Scientist: The surface this minibinder covers spans helices, strands and nearby loops of a bacterial BolA family transcriptional regulator.

The target is MNPAVSSQIEQILSQSLQATLVQVEDESHRHAGHRGRQDPLSQGGHFNVQVVSPQFAAKPLLQRHRLVYTALDKLMGREIHALSIHAHTPEEWQQRSERD

The 94-residue starting binder is VKKKLSEKELKELLEFFKKFSDNEQLAVIMFLASAISGGKIIYSEEEIKLIKKGKKLVKKLFPKGKLKLGGKEYEKTKENLEALQLVIIEYLKQ

Modelled complex:
């Protein structure tokens, strides 16, 4: 049984970035002006990723994005057609979660 | 309406992107993600500022919503923004 792309993203980020939390939402069919029934080159999905990792500490947002892109290299342009990244340190994430 | 940017045109756009500072490059990336996702993502105030900055920078790449390359015009469509995002991501992960 092959894991869903969302599960692969979660696994890769957890392992590569030692993430304490990974949340992946597949947005391909709910929000796209591009329909999910396009040609084979557009078979990939649109994903929104929340990732919490201590490896983001003291890194600017661009560098955090680069770390995520590097970790997901094998999926980019294939299973992942569009990617939104929210990269937090555990400390930043704790501040957001405490408001709820 | 259906004009798609070729690999050659995308590489030319990438060369403009490479001239941006790190902060400008981040702004463009943030805008592209926001525009492609269709607006359901909740962004912080800092991210919103970057998205607005990125929108202005992408507007320089597509003056008046169109890009002129070699006498041809290409519209700023979601498909063209997705293609641009992928080329940028490939560049950045190096």
């Amino acid at each position: 049984m092959n894991p869903a792309v969302s599960s692969q993203i979660e696994q890769i980020l957890s392992q590569s970035l030692q993430a304490t939390l990974v949340q992946v939402e597949d947005e391909s069919h709910r929000h796209a002006g591009h329909r999910g029934r396009q040609d084979p080159l557009s078979q990939g999905g649109h994903f929104n990723v929340q990732v919490v990792s201590p490896q983001f500490a003291a890194k600017p947002l661009l560098q955090r994005h680069r770390l995520v892109y590097t970790a997901l290299d094998k999926l980019m342009g294939r299973e992942i057609h569009a990617l939104s990244i929210h990269a937090h340190t555990p400390e930043e994430w704790q501040q957001r979660s405490e408001r709820d | 309406v259906k004009k798609k940017l070729s690999e050659k045109e995308l590489k030319e756009l990438l060369e403009f992107f490479k001239k941006f500072s790190d902060n400008e490059q981040l702004a463009v990336i943030m805008f592209l993600a926001s525009a492609i996702s269709g607006g359901k993502i909740i962004y912080s105030e800092e991210e919103i500022k970057l998205i607005k900055k990125g929108k202005k920078l992408v507007k320089k790449l597509f003056p008046k919503g169109k890009l002129k390359l070699g006498g041809k015009e290409y519209e700023k469509t979601k498909e063209n923004l997705e293609a641009l995002q992928l080329v940028i991501i490939e560049y950045l992960k190096q």

What lies against what?

Colleague: The structures and binding effects here are a prediction model's presumably reasonable guesses, and none is measured. The binder's second and fourth helices cover the target's helical L61, L62, R66 and Y69 and its strand residues H46 and A82 to S84. A binder loop reaches target N48 and H86.

Scientist: The first candidate has the binder replacements Y43->R/I89->L. Y43 rests on target H86, and I89 on target Y69 and M76. How does it fare?

Colleague: It is less likely to bind than the start, by the model, and has no dependable placement. Losing the ring or reshaping the hydrophobic side chain could each be responsible.

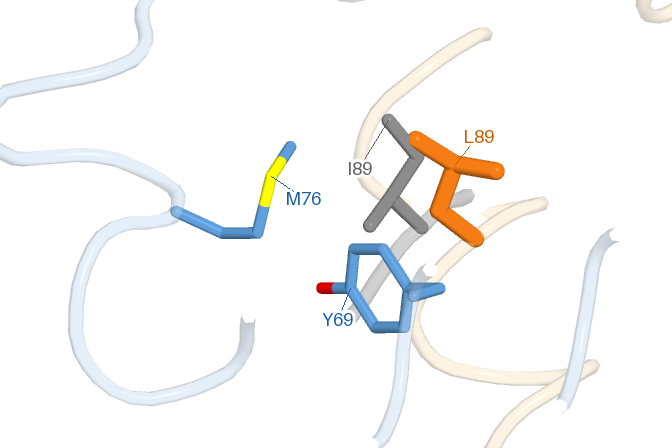
I89->L beside target Y69 and M76, with the old side chain gray, the new one orange and target residues blue. Here and below, any dashes link polar atoms that lie close in one sampled model; the text counts only contacts that most of the models share.

Scientist: What about L86->I/I89->E? L86 touches target H81, and I89 sits against Y69 and M76.

Colleague: That is inferior by the score, with an uncertain pose. Glutamate probably suits those largely nonpolar neighbors poorly, though L86->I may contribute.

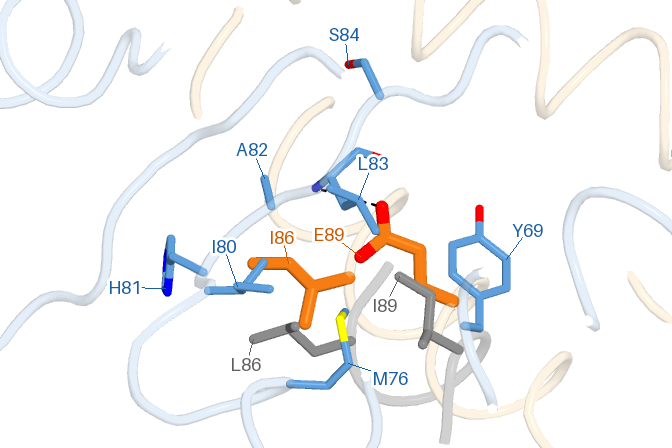
L86->I/I89->E near target Y69, M76 and H81.

Scientist: And S37->E/K40->F? S37 grazes target H31 and N48, while K40 has no regular partner.

Colleague: The score is about level. F40 leans on target R30 and E37 makes no lasting contact, so the new packing brings no evident net benefit.

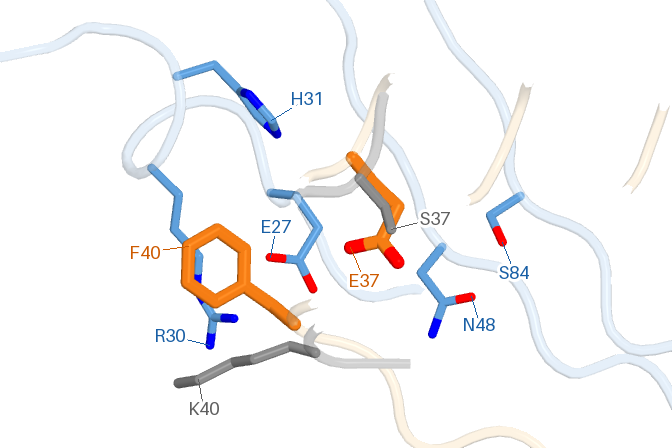
S37->E/K40->F near target R30, H31 and N48.

Scientist: In K40->E/E82->M, the free lysine goes, along with E82's hydrogen bond to target H46.

Colleague: By the model, binding is about as likely as before. E40 forms a salt bridge with target R30 but nears the like-charged E25. M82 lies against target H46 and A82, and binder A33 gains a backbone hydrogen bond to S84. Gains and losses may cancel.

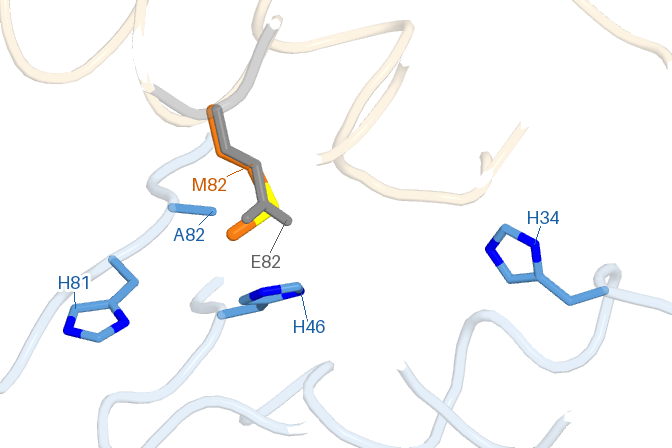
E82->M beside target H46 and A82.

Scientist: Take Y43->D/L92->R. Y43 touches target H86. L92 nestles against target R66 and Y69, its backbone hydrogen-bonded to R66.

Colleague: This candidate is inferior by the score, and its position is unreliable. Arginine beside target R66 could be repelled, and aspartate cannot supply a ring's broad surface.

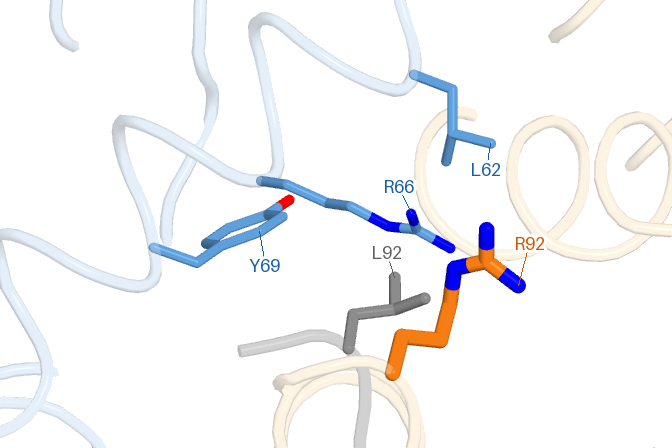
L92->R near target L62, R66 and Y69.

Scientist: Suppose those positions stay uncharged, with Y43->L/L92->Y replacing the residues against target H86, R66 and Y69.

Colleague: The model finds it less likely to bind and cannot settle its position. Shape may matter as well as charge, although the two replacements cannot be separated.

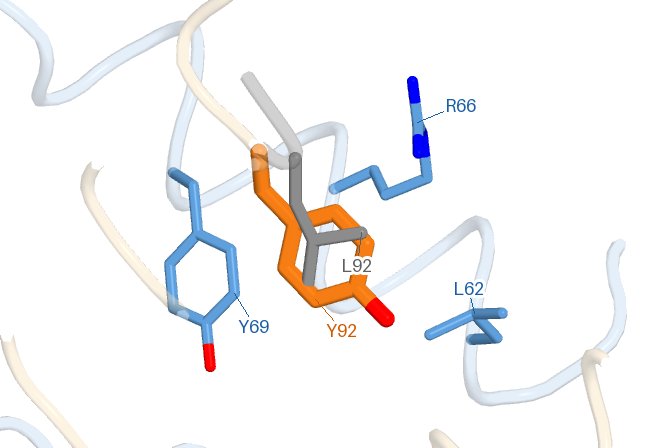
L92->Y near target L62, R66 and Y69.

Scientist: How about K78->E/E82->L? K78 brushes target H31, and E82 hydrogen-bonds to H46.

Colleague: There is no real change by the score. E78 has no consistent partner, L82 just reaches target H81, and binder K93 loses its backbone hydrogen bond to T70. The bond to H46 seems dispensable. The start remains the running best.

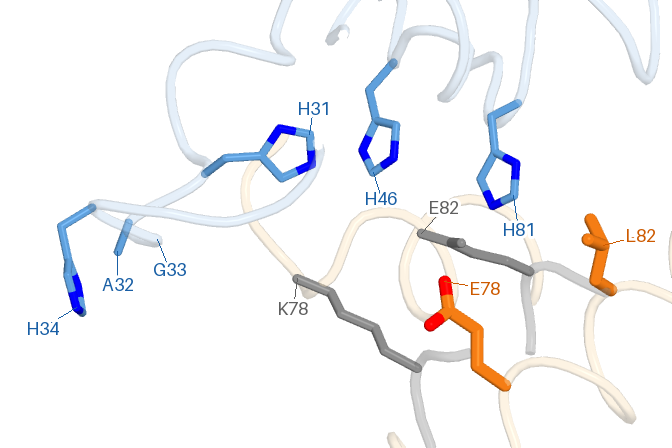
K78->E/E82->L near target H31, H46 and H81.

Scientist: Next is I41->T/I42->E, in the binder's loop. I41 lies against target N48 and H86, and I42 skims H86.

Colleague: This is more likely to bind, by the model, and becomes the running best. T41 hydrogen-bonds to N48 and still touches H86, E42 only skims H86, and binder L86 gains contact with target G77. A small hydroxyl-bearing side chain plausibly suits this polar strand surface, but the credit belongs to the pair.

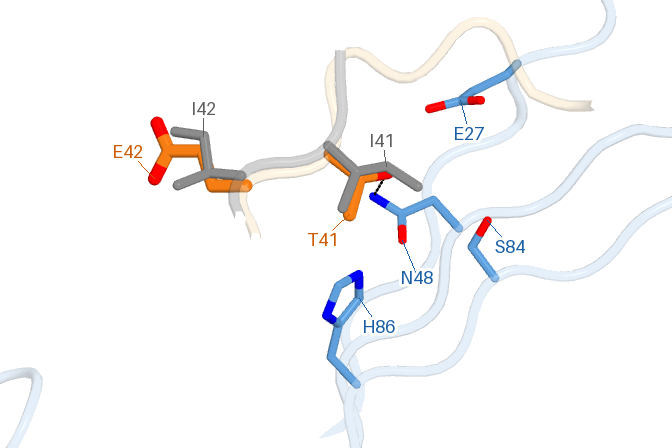
I41->T/I42->E near target E27, N48 and H86.

Scientist: On that background, what does Q25->T/L92->Y do? Q25 lightly touches target L62 and R66, while L92 sits against R66 and Y69.

Colleague: The score marks it inferior. T25 loses its light contacts. Y92 touches target L62, R66 and Y69 and hydrogen-bonds to L62's backbone, while binder I29, M30 and I36 gain contacts with Y69, H65 and H46, respectively. These additions don't explain the decline, though both candidates with Y92 fall behind.

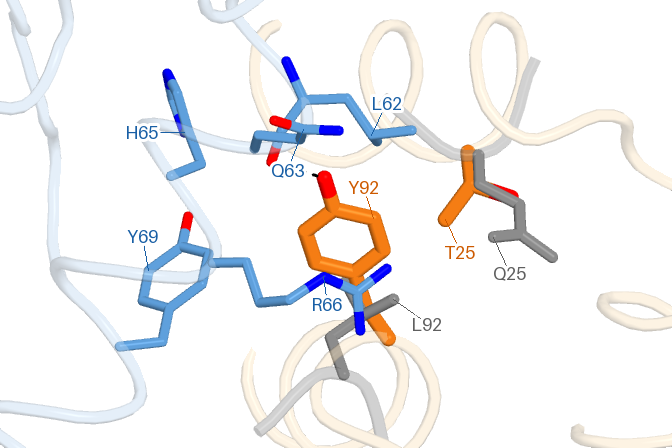
Q25->T/L92->Y near target L62, R66 and Y69.

Scientist: Consider L26->K/K40->L. L26 meets target L61 and L62, and K40 now grazes R30.

Colleague: It is far less likely to bind, by the model, with no trustworthy pose. Earlier candidates tolerate changes at position 40, so the likelier cause is a charge pushed against two leucines.

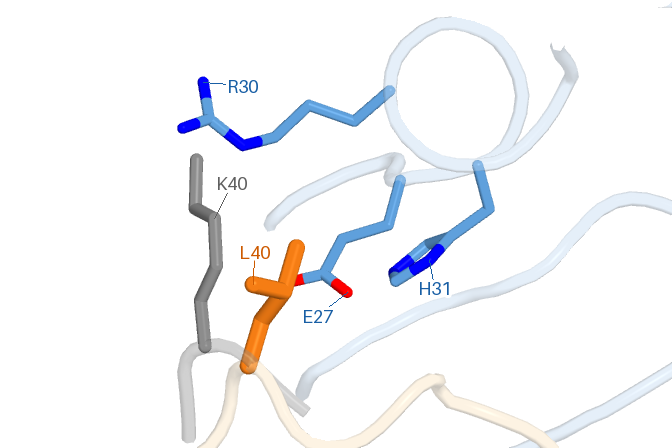
K40->L near target E27, R30 and H31.

Scientist: And L50->I/K66->I? Binder L50 has only glancing contact with target L61, and binder K66 has no stable partner on the target.

Colleague: Superior by the score, so both replacements join the running best. I50 still just reaches L61, and I66 stays off the target. The contacts offer no explanation, though the binder's own packing might change.

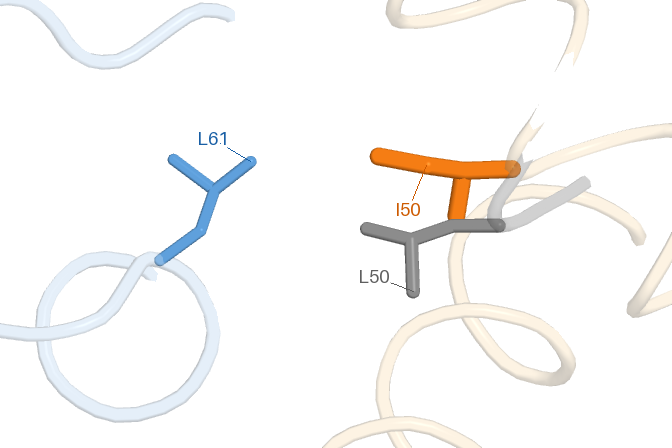
L50->I beside target L61.

Scientist: What of E7->K/I48->E, where neither original residue keeps in touch with the target?

Colleague: The model rates binding about equally likely. Neither new residue engages the target, which may be why the charge changes are tolerated.

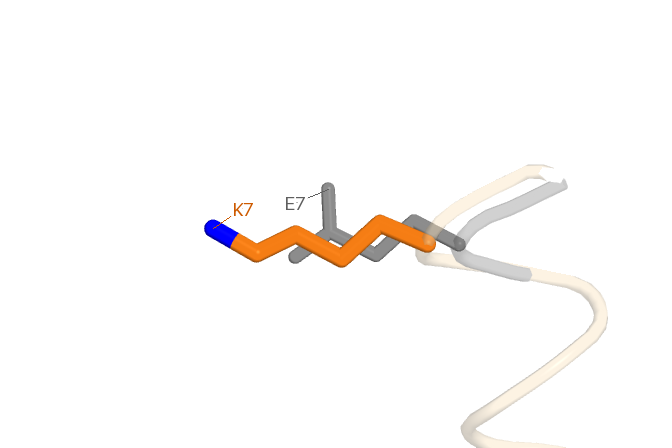
E7->K, with no target residue close enough to draw.

Scientist: Then there is L26->Y/E75->H. L26 now contacts target L61, L62 and H65, while E75 has no partner there.

Colleague: By the score, it is inferior to the running best. Y26 keeps L61 and H65 but loses L62, which binder Q25 now touches, and H75 stays clear. The bulkier ring probably fits this patch less well than leucine.

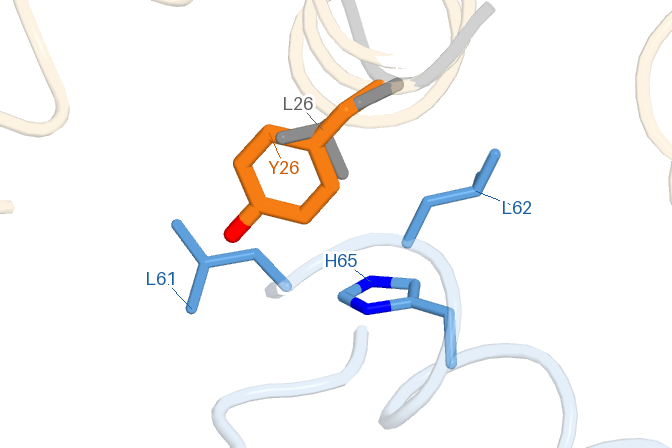
L26->Y beside target L61, L62 and H65.

Scientist: How does L10->K/Y43->F compare? L10 is outside the interface, and Y43 rests on target H86.

Colleague: Binding is less likely, by the model. F43 keeps the H86 contact and K10 makes none, so the contacts leave the cause open. The missing hydroxyl could matter, or lysine could unsettle the binder's first helix.

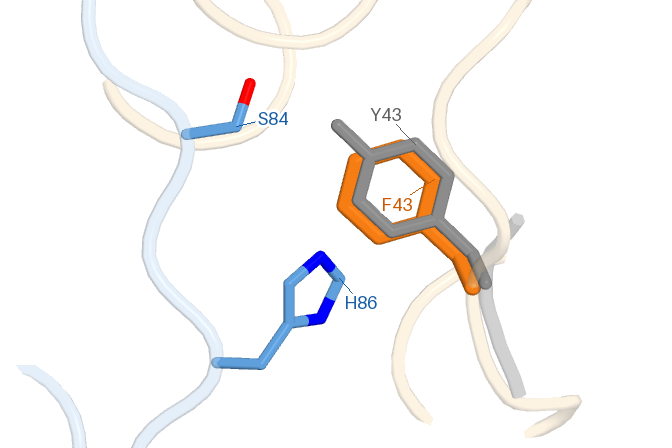
Y43->F near target S84 and H86.

Scientist: What happens with L26->E/M30->I? L26 lies against target L61, L62 and H65, and M30 brushes L61 and H65.

Colleague: It is far inferior by the score, and the model cannot place it with confidence. Together with the lysine result, this suggests the leucine patch rejects either charge, although M30->I may add to the loss.

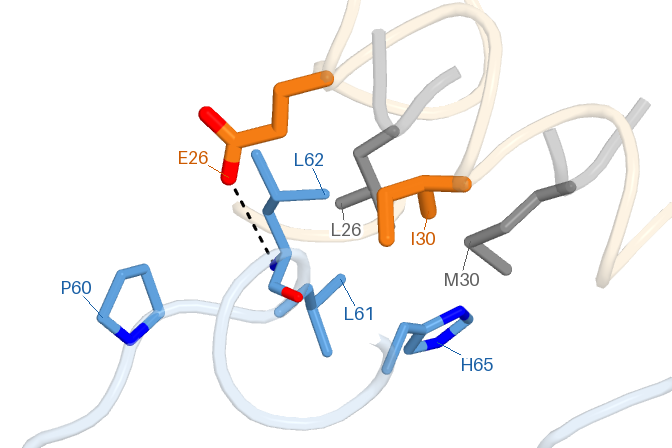
L26->E/M30->I near target L61, L62 and H65.

Scientist: Now K52->E/L61->Y, both in the binder's third helix and without persistent target contacts.

Colleague: The model makes this more likely to bind, and it becomes the running best. Both new residues stay off the target. Binder M30 gains packing against target H65, and T41 against N48, while K93 loses its backbone hydrogen bond to T70. Any benefit is presumably indirect.

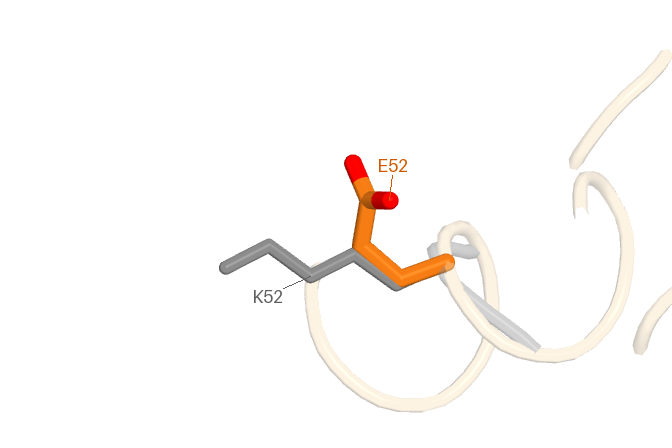
K52->E, with no target residue close enough to draw.

Scientist: And I29->S/L92->T? I29 grazes target Y69. L92 contacts target L62, R66 and Y69, with its backbone bond to R66.

Colleague: That candidate is far less likely to bind, by the model. S29 hydrogen-bonds to Y69, but T92 scarcely reaches R66 and Y69. Binder D22 gains a salt bridge to R66 and E82 touches H81, while T41 loses packing against N48. The new polar bonds probably cannot make up for the lost nonpolar bulk.

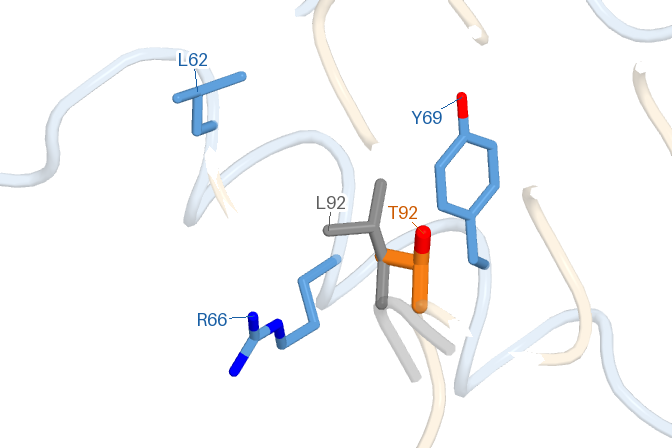
L92->T near target L62, R66 and Y69.

Scientist: Which design comes out best overall?

Colleague: The one carrying I41->T/I42->E, L50->I/K66->I and K52->E/L61->Y. By the model, it is far more likely to bind than the start, and its predicted interface is confident.

Its sequence is VKKKLSEKELKELLEFFKKFSDNEQLAVIMFLASAISGGKTEYSEEEIKIIEKGKKLVKKYFPKGILKLGGKEYEKTKENLEALQLVIIEYLKQ

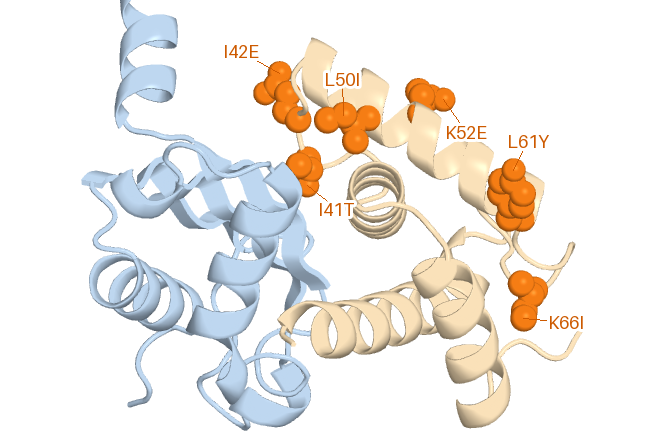
The final complex, with the target pale blue, the binder pale orange and side chains differing from the start as orange spheres.

Scientist: So what does this target want from a binder?

Colleague: The predictions favor nonpolar side chains of moderate size against its helices: binder L26 on target L61, L62 and H65, I89 on Y69 and M76, and L92 on L62, R66 and Y69. Binder M30 also covers H65, and K93 forms a salt bridge with target D73.

Along the strands they favor small, polar T41, which finally hydrogen-bonds to target E27 and rests on N48, and tyrosine at 43 against target H86. Binder E47 hydrogen-bonds to H86, and Q85 to the backbone of target L83. Positions 40 and 82 appear more forgiving.

The predictions argue most strongly against charge at 26 and shrinking 29 and 92 together to polar residues. Glutamate at 89, arginine at 92, tyrosine at 26 or 92, and replacing Y43 also look unfavorable. Because every replacement comes paired, these preferences are inferences, and extra contacts alone do not assure better predicted binding.